Scientist: The target is a DUF2634 domain-containing protein from Bacillota, possibly just one domain of it: MLRRQNQLREYIKPNVILPLSLHDTRISDIVIENDTITFVFDDGIYIIEDKEAVRSGKATVSFYNVDFDFCRVSCIERNFYRKQMDIRDFAKKLAQDLVIIEIIDETYGYNQAKFSCIIITEEQWIDCHIDIYHFGPMKYLWEEGKE

The starting design is a 94-residue minibinder: GRVLAKVTKRAESPDRSIIIVVGAVEQPDGGEPVIRVLVFEFPKEDGREPAEKLSIVFPASPLDEEELKKASPEAQELIREAYEELRRKLRARQ

The predicted pose of the binder on its target:
Amino acid sequence: MLRRQNQLREYIKPNVILPLSLHDTRISDIVIENDTITFVFDDGIYIIEDKEAVRSGKATVSFYNVDFDFCRVSCIERNFYRKQMDIRDFAKKLAQDLVIIEIIDETYGYNQAKFSCIIITEEQWIDCHIDIYHFGPMKYLWEEGKE
Amino acid sequence: GRVLAKVTKRAESPDRSIIIVVGAVEQPDGGEPVIRVLVFEFPKEDGREPAEKLSIVFPASPLDEEELKKASPEAQELIREAYEELRRKLRARQ
Repeated sequence: MLRRQNQLREYIKPNVILPLSLHDTRISDIVIENDTITFVFDDGIYIIEDKEAVRSGKATVSFYNVDFDFCRVSCIERNFYRKQMDIRDFAKKLAQDLVIIEIIDETYGYNQAKFSCIIITEEQWIDCHIDIYHFGPMKYLWEEGKE
Repeated sequence: GRVLAKVTKRAESPDRSIIIVVGAVEQPDGGEPVIRVLVFEFPKEDGREPAEKLSIVFPASPLDEEELKKASPEAQELIREAYEELRRKLRARQ
């Protein structure tokens, strides 16, 4: 008597390590043109070469074909959301204030890029989360760093 | 006032990180913009709060050397570099 064997399907997703890192880098400006969002990093990003992170010169990261209806900025204070806003409004507000935005973590998947950030102002530190929903690629441009 | 342009710079040393923001800020009366500088110094062994923070305001040009002396020598160098880059950004807009 033959028994039917269970059929297990398997997929092993490799752990992809990007050749660039935005961790511990700073967004100095957010530029929005049409369906493109660009993060500007005046003090650079990290380039991963032979297991060594090397800080670049000025850099940009652009997100193409963005769907703004699913982009969001959520600021968190004392484990409560204090304010949610459209990323276009956030970019305008950022341009009007002298603040530092530091990226703490970056996460990608499901047509989204998600950034955990700290907004550092003269008065306070504000935990913030930036969600970008995009159908196009991400493009990184950077200048070589100084010695 | 409204920030017309800004530049962020960072320097690392064995014991601390220095982060500065230099911005050109519109005056309410429409006069020549002022240059505002924020300096944050973070000890590498401590938490997220800066060990030192400083706010300086300069006329648009040149940087006032006496006010600049309020910052550490390392921060002064970053402020000068950022200021020159800021001037280039402002020229590129008009």

How does it sit?

Colleague: Its strands cover a hydrophobic patch formed by the target's Leu98, Ile100 and Ile120. Around that patch, binder Lys6 hydrogen-bonds to the target backbone, while binder Arg36 and Lys89 form salt bridges with target Glu122 and Asp42, respectively. The structures are computed, and each mutation's effect is read from a prediction model's score for the interface, with nothing measured.

Scientist: What happens to the binder with Lys6 to Arg, Thr8 to Asn, Phe42 to Thr and Lys89 to Leu?

Colleague: Lys6 bonds to the backbone of target Leu94 and Asp97, Phe42 rests on target Ile120, and Thr8 and Lys89 both engage target Asp42. The variant is inferior by the score and has no reliable placement. Disturbing four contacts at once may be too much, though none can be singled out.

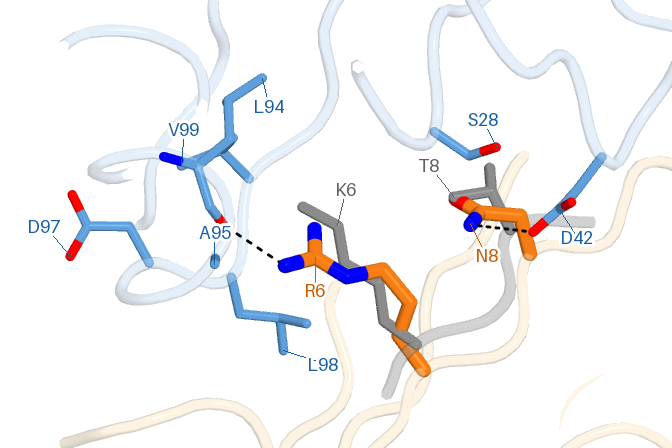
Lys6 to Arg and Thr8 to Asn near target Asp42, Leu94 and Asp97, with old side chains gray, new ones orange and target residues blue. Here and below, any dashes link polar atoms that lie close in one sampled model; the text follows the consensus of the predictions, so the two can differ.

Scientist: And Leu38 to Met with Glu85 to Trp?

Colleague: Leu38, on the third strand, lies against target Leu98 and Glu122, while Glu85, on the second helix, is near target Asp42. The pair is predicted to strengthen binding and becomes the working design. Met38 keeps the same partners, and Trp85 finds no consistent one here. Removing repulsion between two acids may help, as may methionine's flexibility.

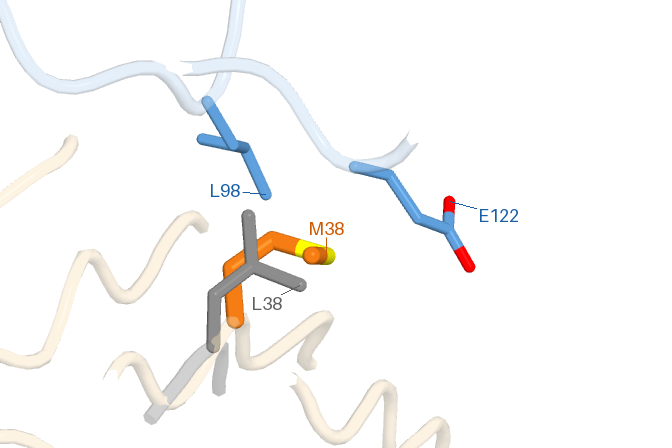
Leu38 to Met beside target Leu98 and Glu122.

Scientist: What about Gly23 to Val?

Colleague: That second-strand glycine only grazes target Leu98. Valine is predicted to weaken binding greatly, leaving the docking uncertain. There is probably no room for a branched side chain, either against the target or within the binder.

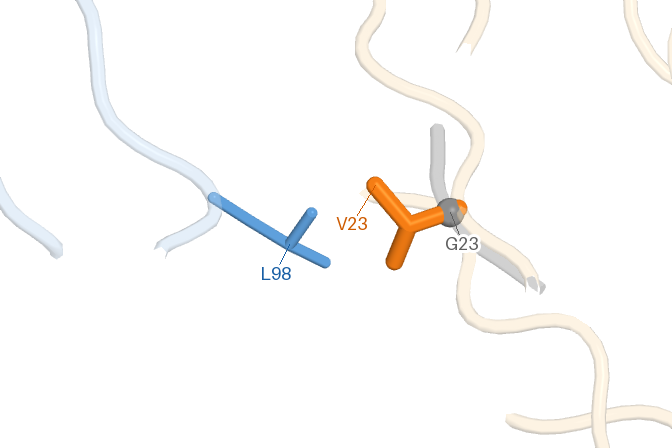
Gly23 to Val near target Leu98, with the variant laid onto the earlier design's pose.

Scientist: Suppose we take Ser17 to Glu, Arg48 to Leu, Glu49 to Tyr and Pro50 to Asp.

Colleague: Ser17 is on the second strand and the rest share a loop; none holds a stable target contact in the working design. This variant is superior by the score, so all four carry forward. Glu17 forms a salt bridge with target Arg26. Leu48 meets target Glu102, Ile118 and Ile120, and Tyr49 lies on Ile118 and Trp125, while Asp50 stays unengaged. The added charge pair and hydrophobic cover plausibly share the credit.

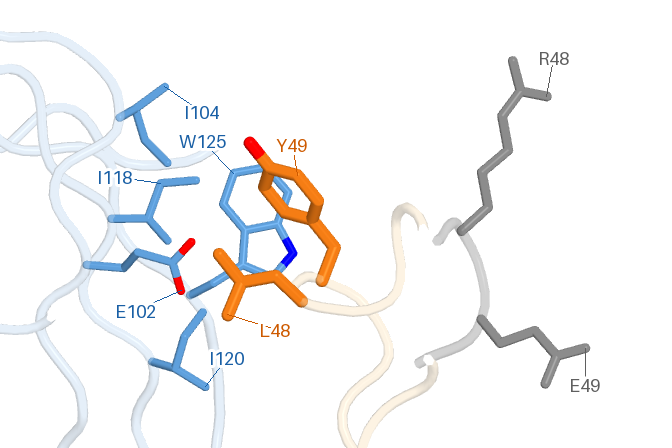
Arg48 to Leu and Glu49 to Tyr by target Ile118, Ile120 and Trp125, with the old binder laid onto the new pose.

Scientist: How do Val21 to Glu and Tyr49 to His fare?

Colleague: Val21, on the second strand, touches target Leu98, and Tyr49 spans target Ile118 and Trp125. Predicted binding weakens sharply. Glu21 sits against Leu98 and Ile100, where burying a charge is likely costly, and His49 retains only Trp125. Either could be responsible.

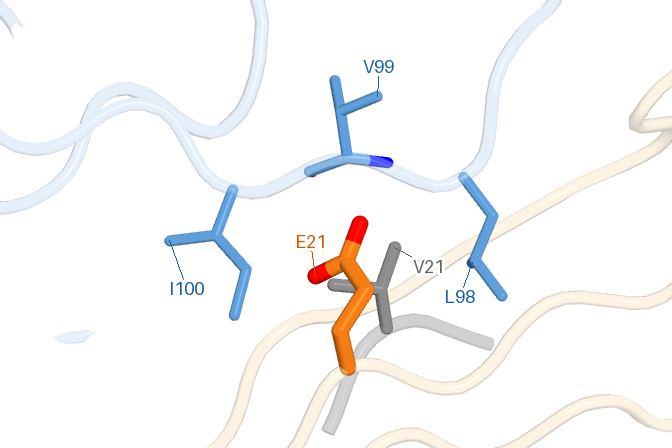
Val21 to Glu against target Leu98, Val99 and Ile100.

Scientist: And Leu78 to Ala?

Colleague: Leu78 is in the second helix, with no regular target partner. Alanine is superior by the score and joins the working design. It has no partner either, and the interface contacts don't explain the gain.

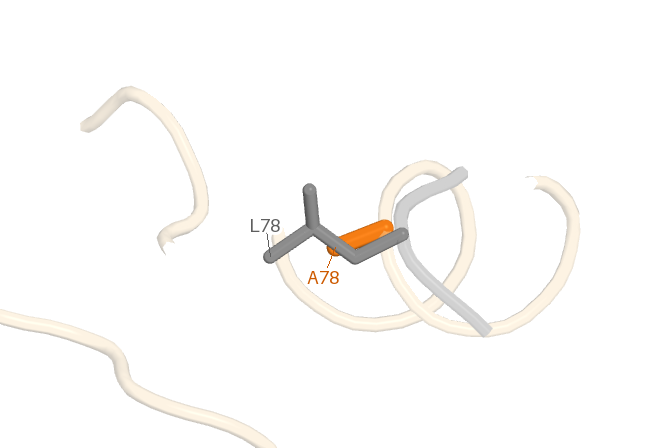
Leu78 to Ala, with no target residue close enough to draw.

Scientist: What comes of Ile35 to Val, Phe42 to Trp and Arg88 to Glu?

Colleague: Binder Phe42, on the third strand, now just brushes target Arg26, Ile100 and Glu102; the other two make no lasting target contact. The set is predicted to strengthen binding and is kept. Trp42 settles onto Ile100, and binder Arg36 regains contact with target Leu98. The larger ring may fill a gap, though its contribution isn't isolated.

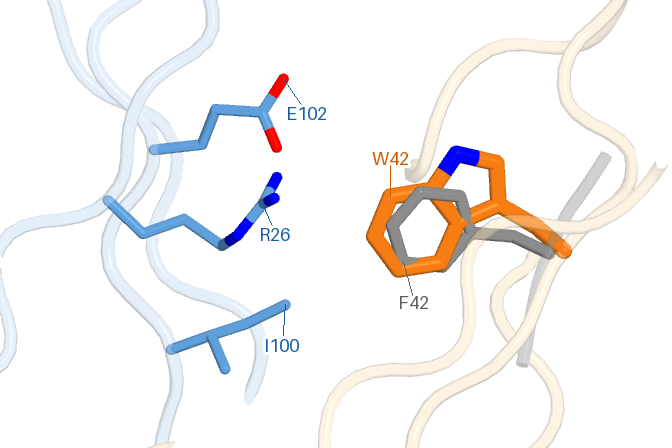
Phe42 to Trp near target Arg26, Ile100 and Glu102.

Scientist: Consider Glu17 to Tyr, Ile19 to Ala, Lys53 to Tyr and Trp85 to Gln.

Colleague: Glu17 and Ile19 both meet target Arg26, with Ile19 also on Ile100. Lys53 bonds to the backbone of target Thr121, and Trp85 by now leans on target Asp42 and Lys58. By the score, the variant is far inferior. Tyr53 hydrogen-bonds to target Glu122, but both Arg26 contacts disappear and Gln85 comes away from the target. Those losses probably outweigh the new bond.

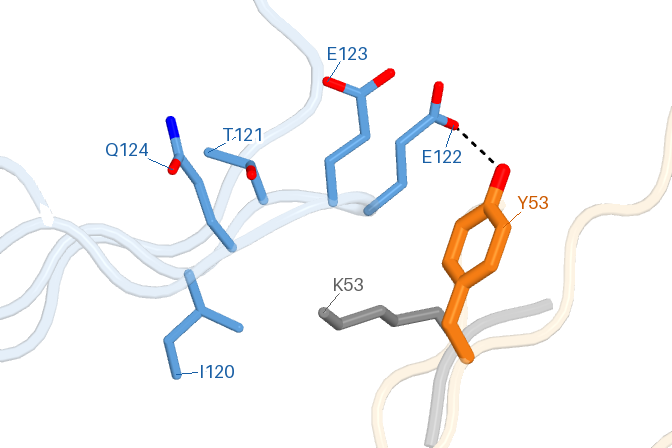
Lys53 to Tyr beside target Thr121 and Glu122.

Scientist: What about Lys6 to Met alone?

Colleague: From the first strand, Lys6 bonds to the backbone of target Leu94 and Asp97 and touches Ala95 and Leu98. Methionine is predicted to weaken binding severely. It keeps only the Leu98 contact, having similar reach but no amino group. Lysine's charged tip probably anchors on backbone carbonyls at the end of the target's helix.

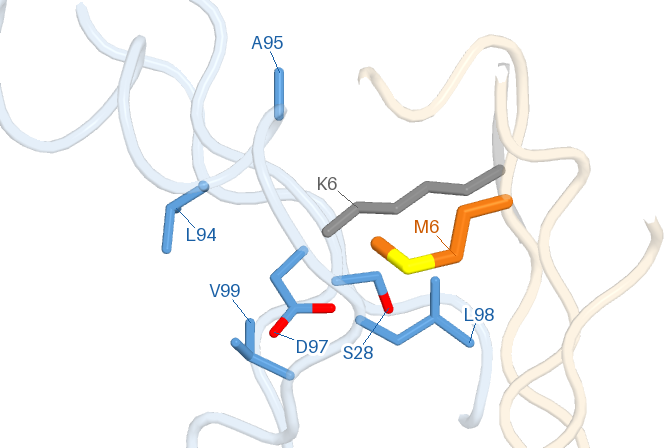
Lys6 to Met near target Leu94, Ala95, Asp97 and Leu98.

Scientist: And Arg2 to Val, Phe40 to Met and Ala51 to Val?

Colleague: In the binder's loops, Arg2 skims target Gln96 and Ala51 skims Ile120. Phe40, on the third strand, covers target Val99, Ile100, Ile120 and Thr121. The combination is inferior by the score. Val51 rests more fully on Ile120, but Met40 loses Val99, and binder Met38, Trp42 and Tyr49 shed contacts too. A broad, rigid ring may organize this patch better than a flexible chain.

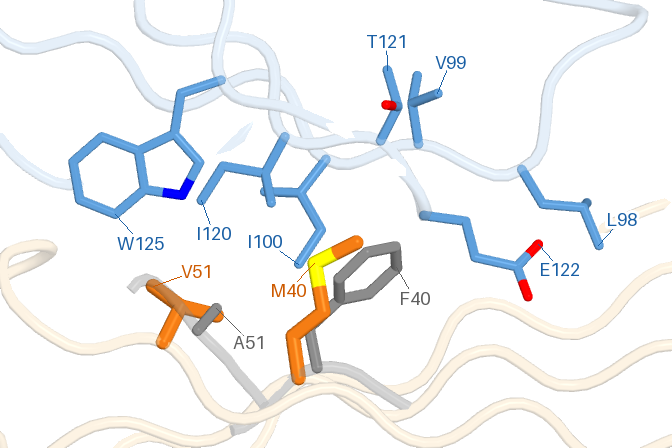
Phe40 to Met and Ala51 to Val by target Val99, Ile100 and Ile120.

Scientist: How about Arg2 to Met, Thr8 to Ile and Glu17 to Ile?

Colleague: Arg2 hardly reaches target Gln96, Thr8 touches target Asp42 and shares a hydrogen bond with it involving backbone, and Glu17 pairs with target Arg26. Binding is predicted to weaken greatly, and no dependable arrangement emerges. Putting hydrophobic side chains beside those charged target residues is a plausible cause.

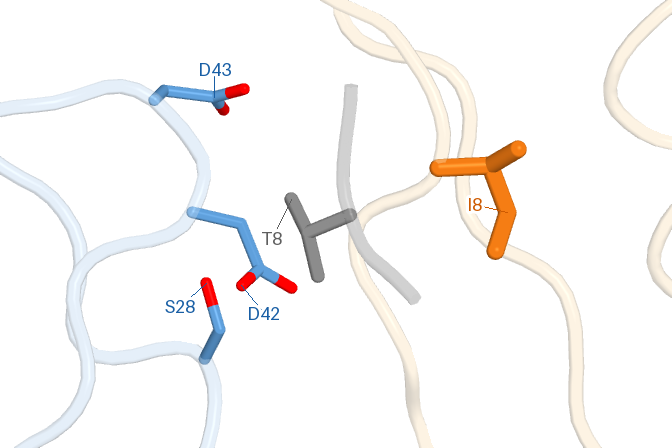
Thr8 to Ile near target Ser28, Asp42 and Asp43.

Scientist: What of Val3 to Ile, Glu17 to Leu, Met38 to Phe and Tyr49 to Phe?

Colleague: Their target partners are Gln96 for Val3, Arg26 for Glu17, Leu98 and Glu122 for Met38, and Ile118 and Trp125 for Tyr49. This variant is much inferior by the score, with no trustworthy binding position. Leucine cannot make the Arg26 salt bridge, but added bulk or the missing tyrosine hydroxyl could also matter.

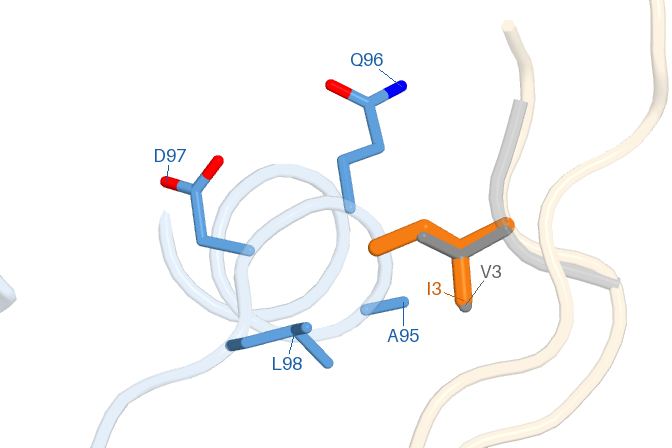
Val3 to Ile near target Gln96, Asp97 and Leu98.

Scientist: Take Arg2 to Asn, Met38 to Tyr and Ser55 to His.

Colleague: Met38 sits against target Leu98 and Glu122, while Arg2 and Ser55 only graze Gln96 and Glu122, respectively. The three are predicted to weaken binding. Each keeps its partners, and binder Lys53 even gains a bond to the Glu122 backbone, so the contacts leave this unexplained.

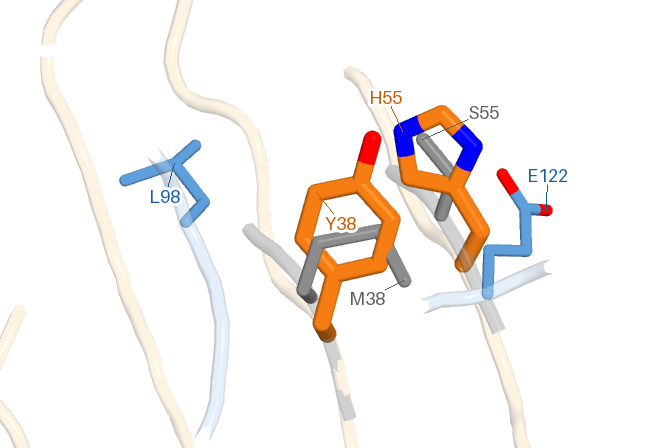
Met38 to Tyr and Ser55 to His by target Leu98 and Glu122.

Scientist: And Tyr49 to Glu with Trp85 to Arg?

Colleague: Tyr49 covers target Ile118 and Trp125, and Trp85 rests on target Asp42 and Lys58. A large drop in binding strength is predicted. Glu49 loses Ile118, and Arg85 brings its positive charge close to Lys58. Lost packing and repulsion probably both contribute.

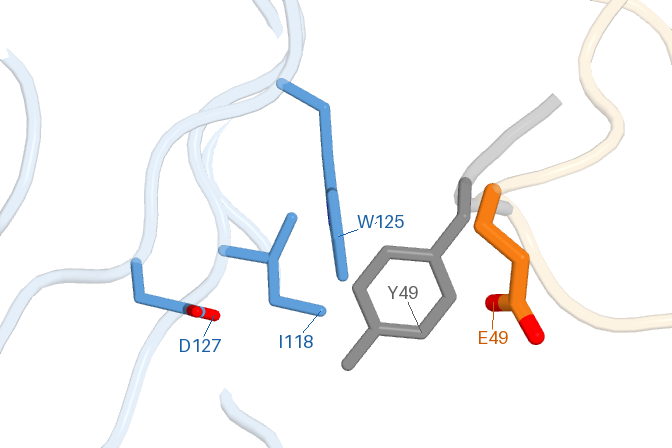
Tyr49 to Glu near target Ile118, Trp125 and Asp127.

Scientist: What does Glu12 to Gln do?

Colleague: Glu12 is in a loop, without a persistent target contact. The score is essentially unchanged, so the working design keeps glutamate. Gln12 only brushes target Glu147, suggesting this charge matters little.

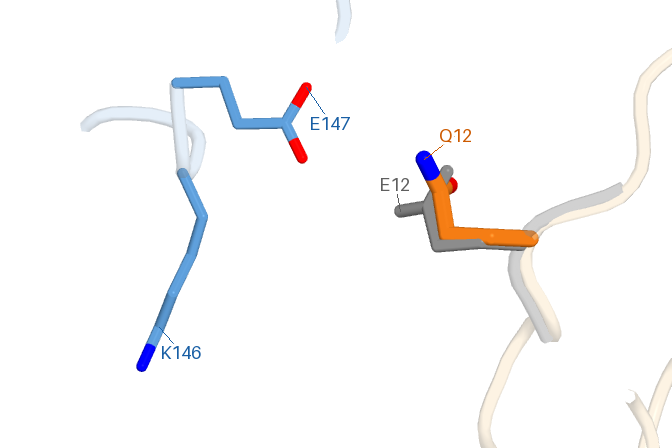
Glu12 to Gln near target Lys146 and Glu147.

Scientist: And Arg36 to Leu with Trp85 to Asn?

Colleague: Arg36, on the third strand, lies along target Leu98 and pairs with Glu122, while Trp85 meets target Asp42 and Lys58. The variant proves far inferior by the score. Leu36 keeps the packing but loses the salt bridge, and Asn85 has no firm partner. Either loss could account for it.

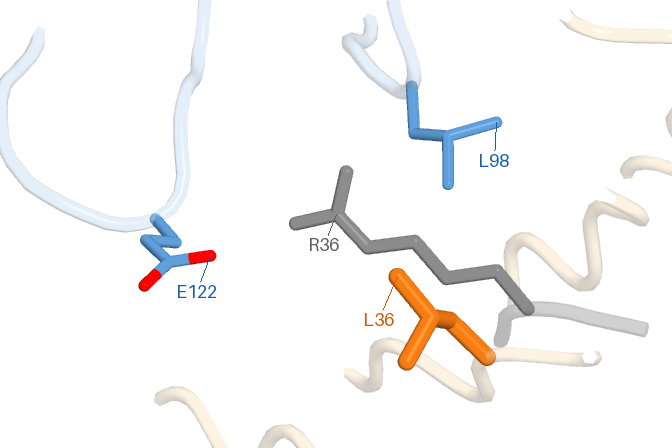
Arg36 to Leu beside target Leu98 and Glu122.

Scientist: What about Tyr49 to Asn by itself?

Colleague: The tyrosine bridges target Ile118 and Trp125. Asparagine is predicted to weaken binding. Like histidine and glutamate before it, it touches Trp125 but misses Ile118, so tyrosine's larger ring probably supplies useful cover.

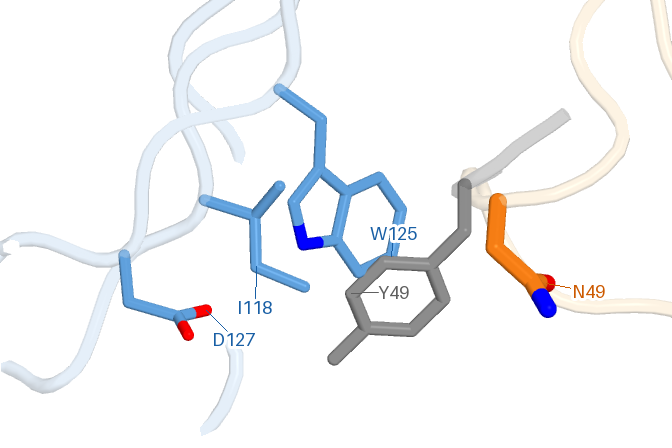
Tyr49 to Asn near target Ile118, Trp125 and Asp127.

Scientist: Which design is best overall?

Colleague: The working design, which carries Ser17 to Glu, Ile35 to Val, Leu38 to Met, Phe42 to Trp, Arg48 to Leu, Glu49 to Tyr, Pro50 to Asp, Leu78 to Ala, Glu85 to Trp and Arg88 to Glu. It is far superior to the start by the score, with a confidently predicted interface.

Its sequence is: GRVLAKVTKRAESPDREIIIVVGAVEQPDGGEPVVRVMVFEWPKEDGLYDAEKLSIVFPASPLDEEELKKASPEAQEAIREAYEWLREKLRARQ

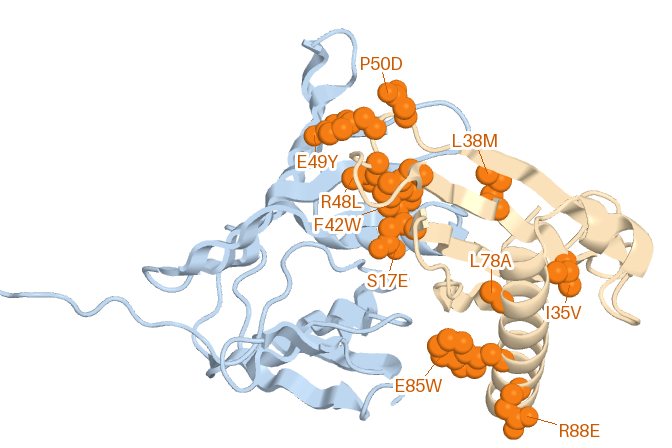
The final complex, with the target pale blue, the binder pale orange and side chains that differ from the start as orange spheres.

Scientist: So what does this target want from a binder?

Colleague: The predictions favor hydrophobic cover over target Leu98, Ile100, Ile118, Ile120 and Trp125, supplied by binder Ile19, Val21, Met38, Phe40, Trp42, Leu48 and Tyr49. Around it, they favor binder Lys6 bonding to the target backbone, Glu17 and Arg36 pairing with target Arg26 and Glu122, and Thr8 and Trp85 beside target Asp42.

Single mutations give the clearest guidance: keep lysine at binder position 6, glycine at 23 and tyrosine at 49. Less certainly, since these changes came in groups, the predictions disfavor burying a charge at 21, placing an aromatic ring at 38, putting a positive charge at 85, or trading either salt bridge for a hydrophobic side chain.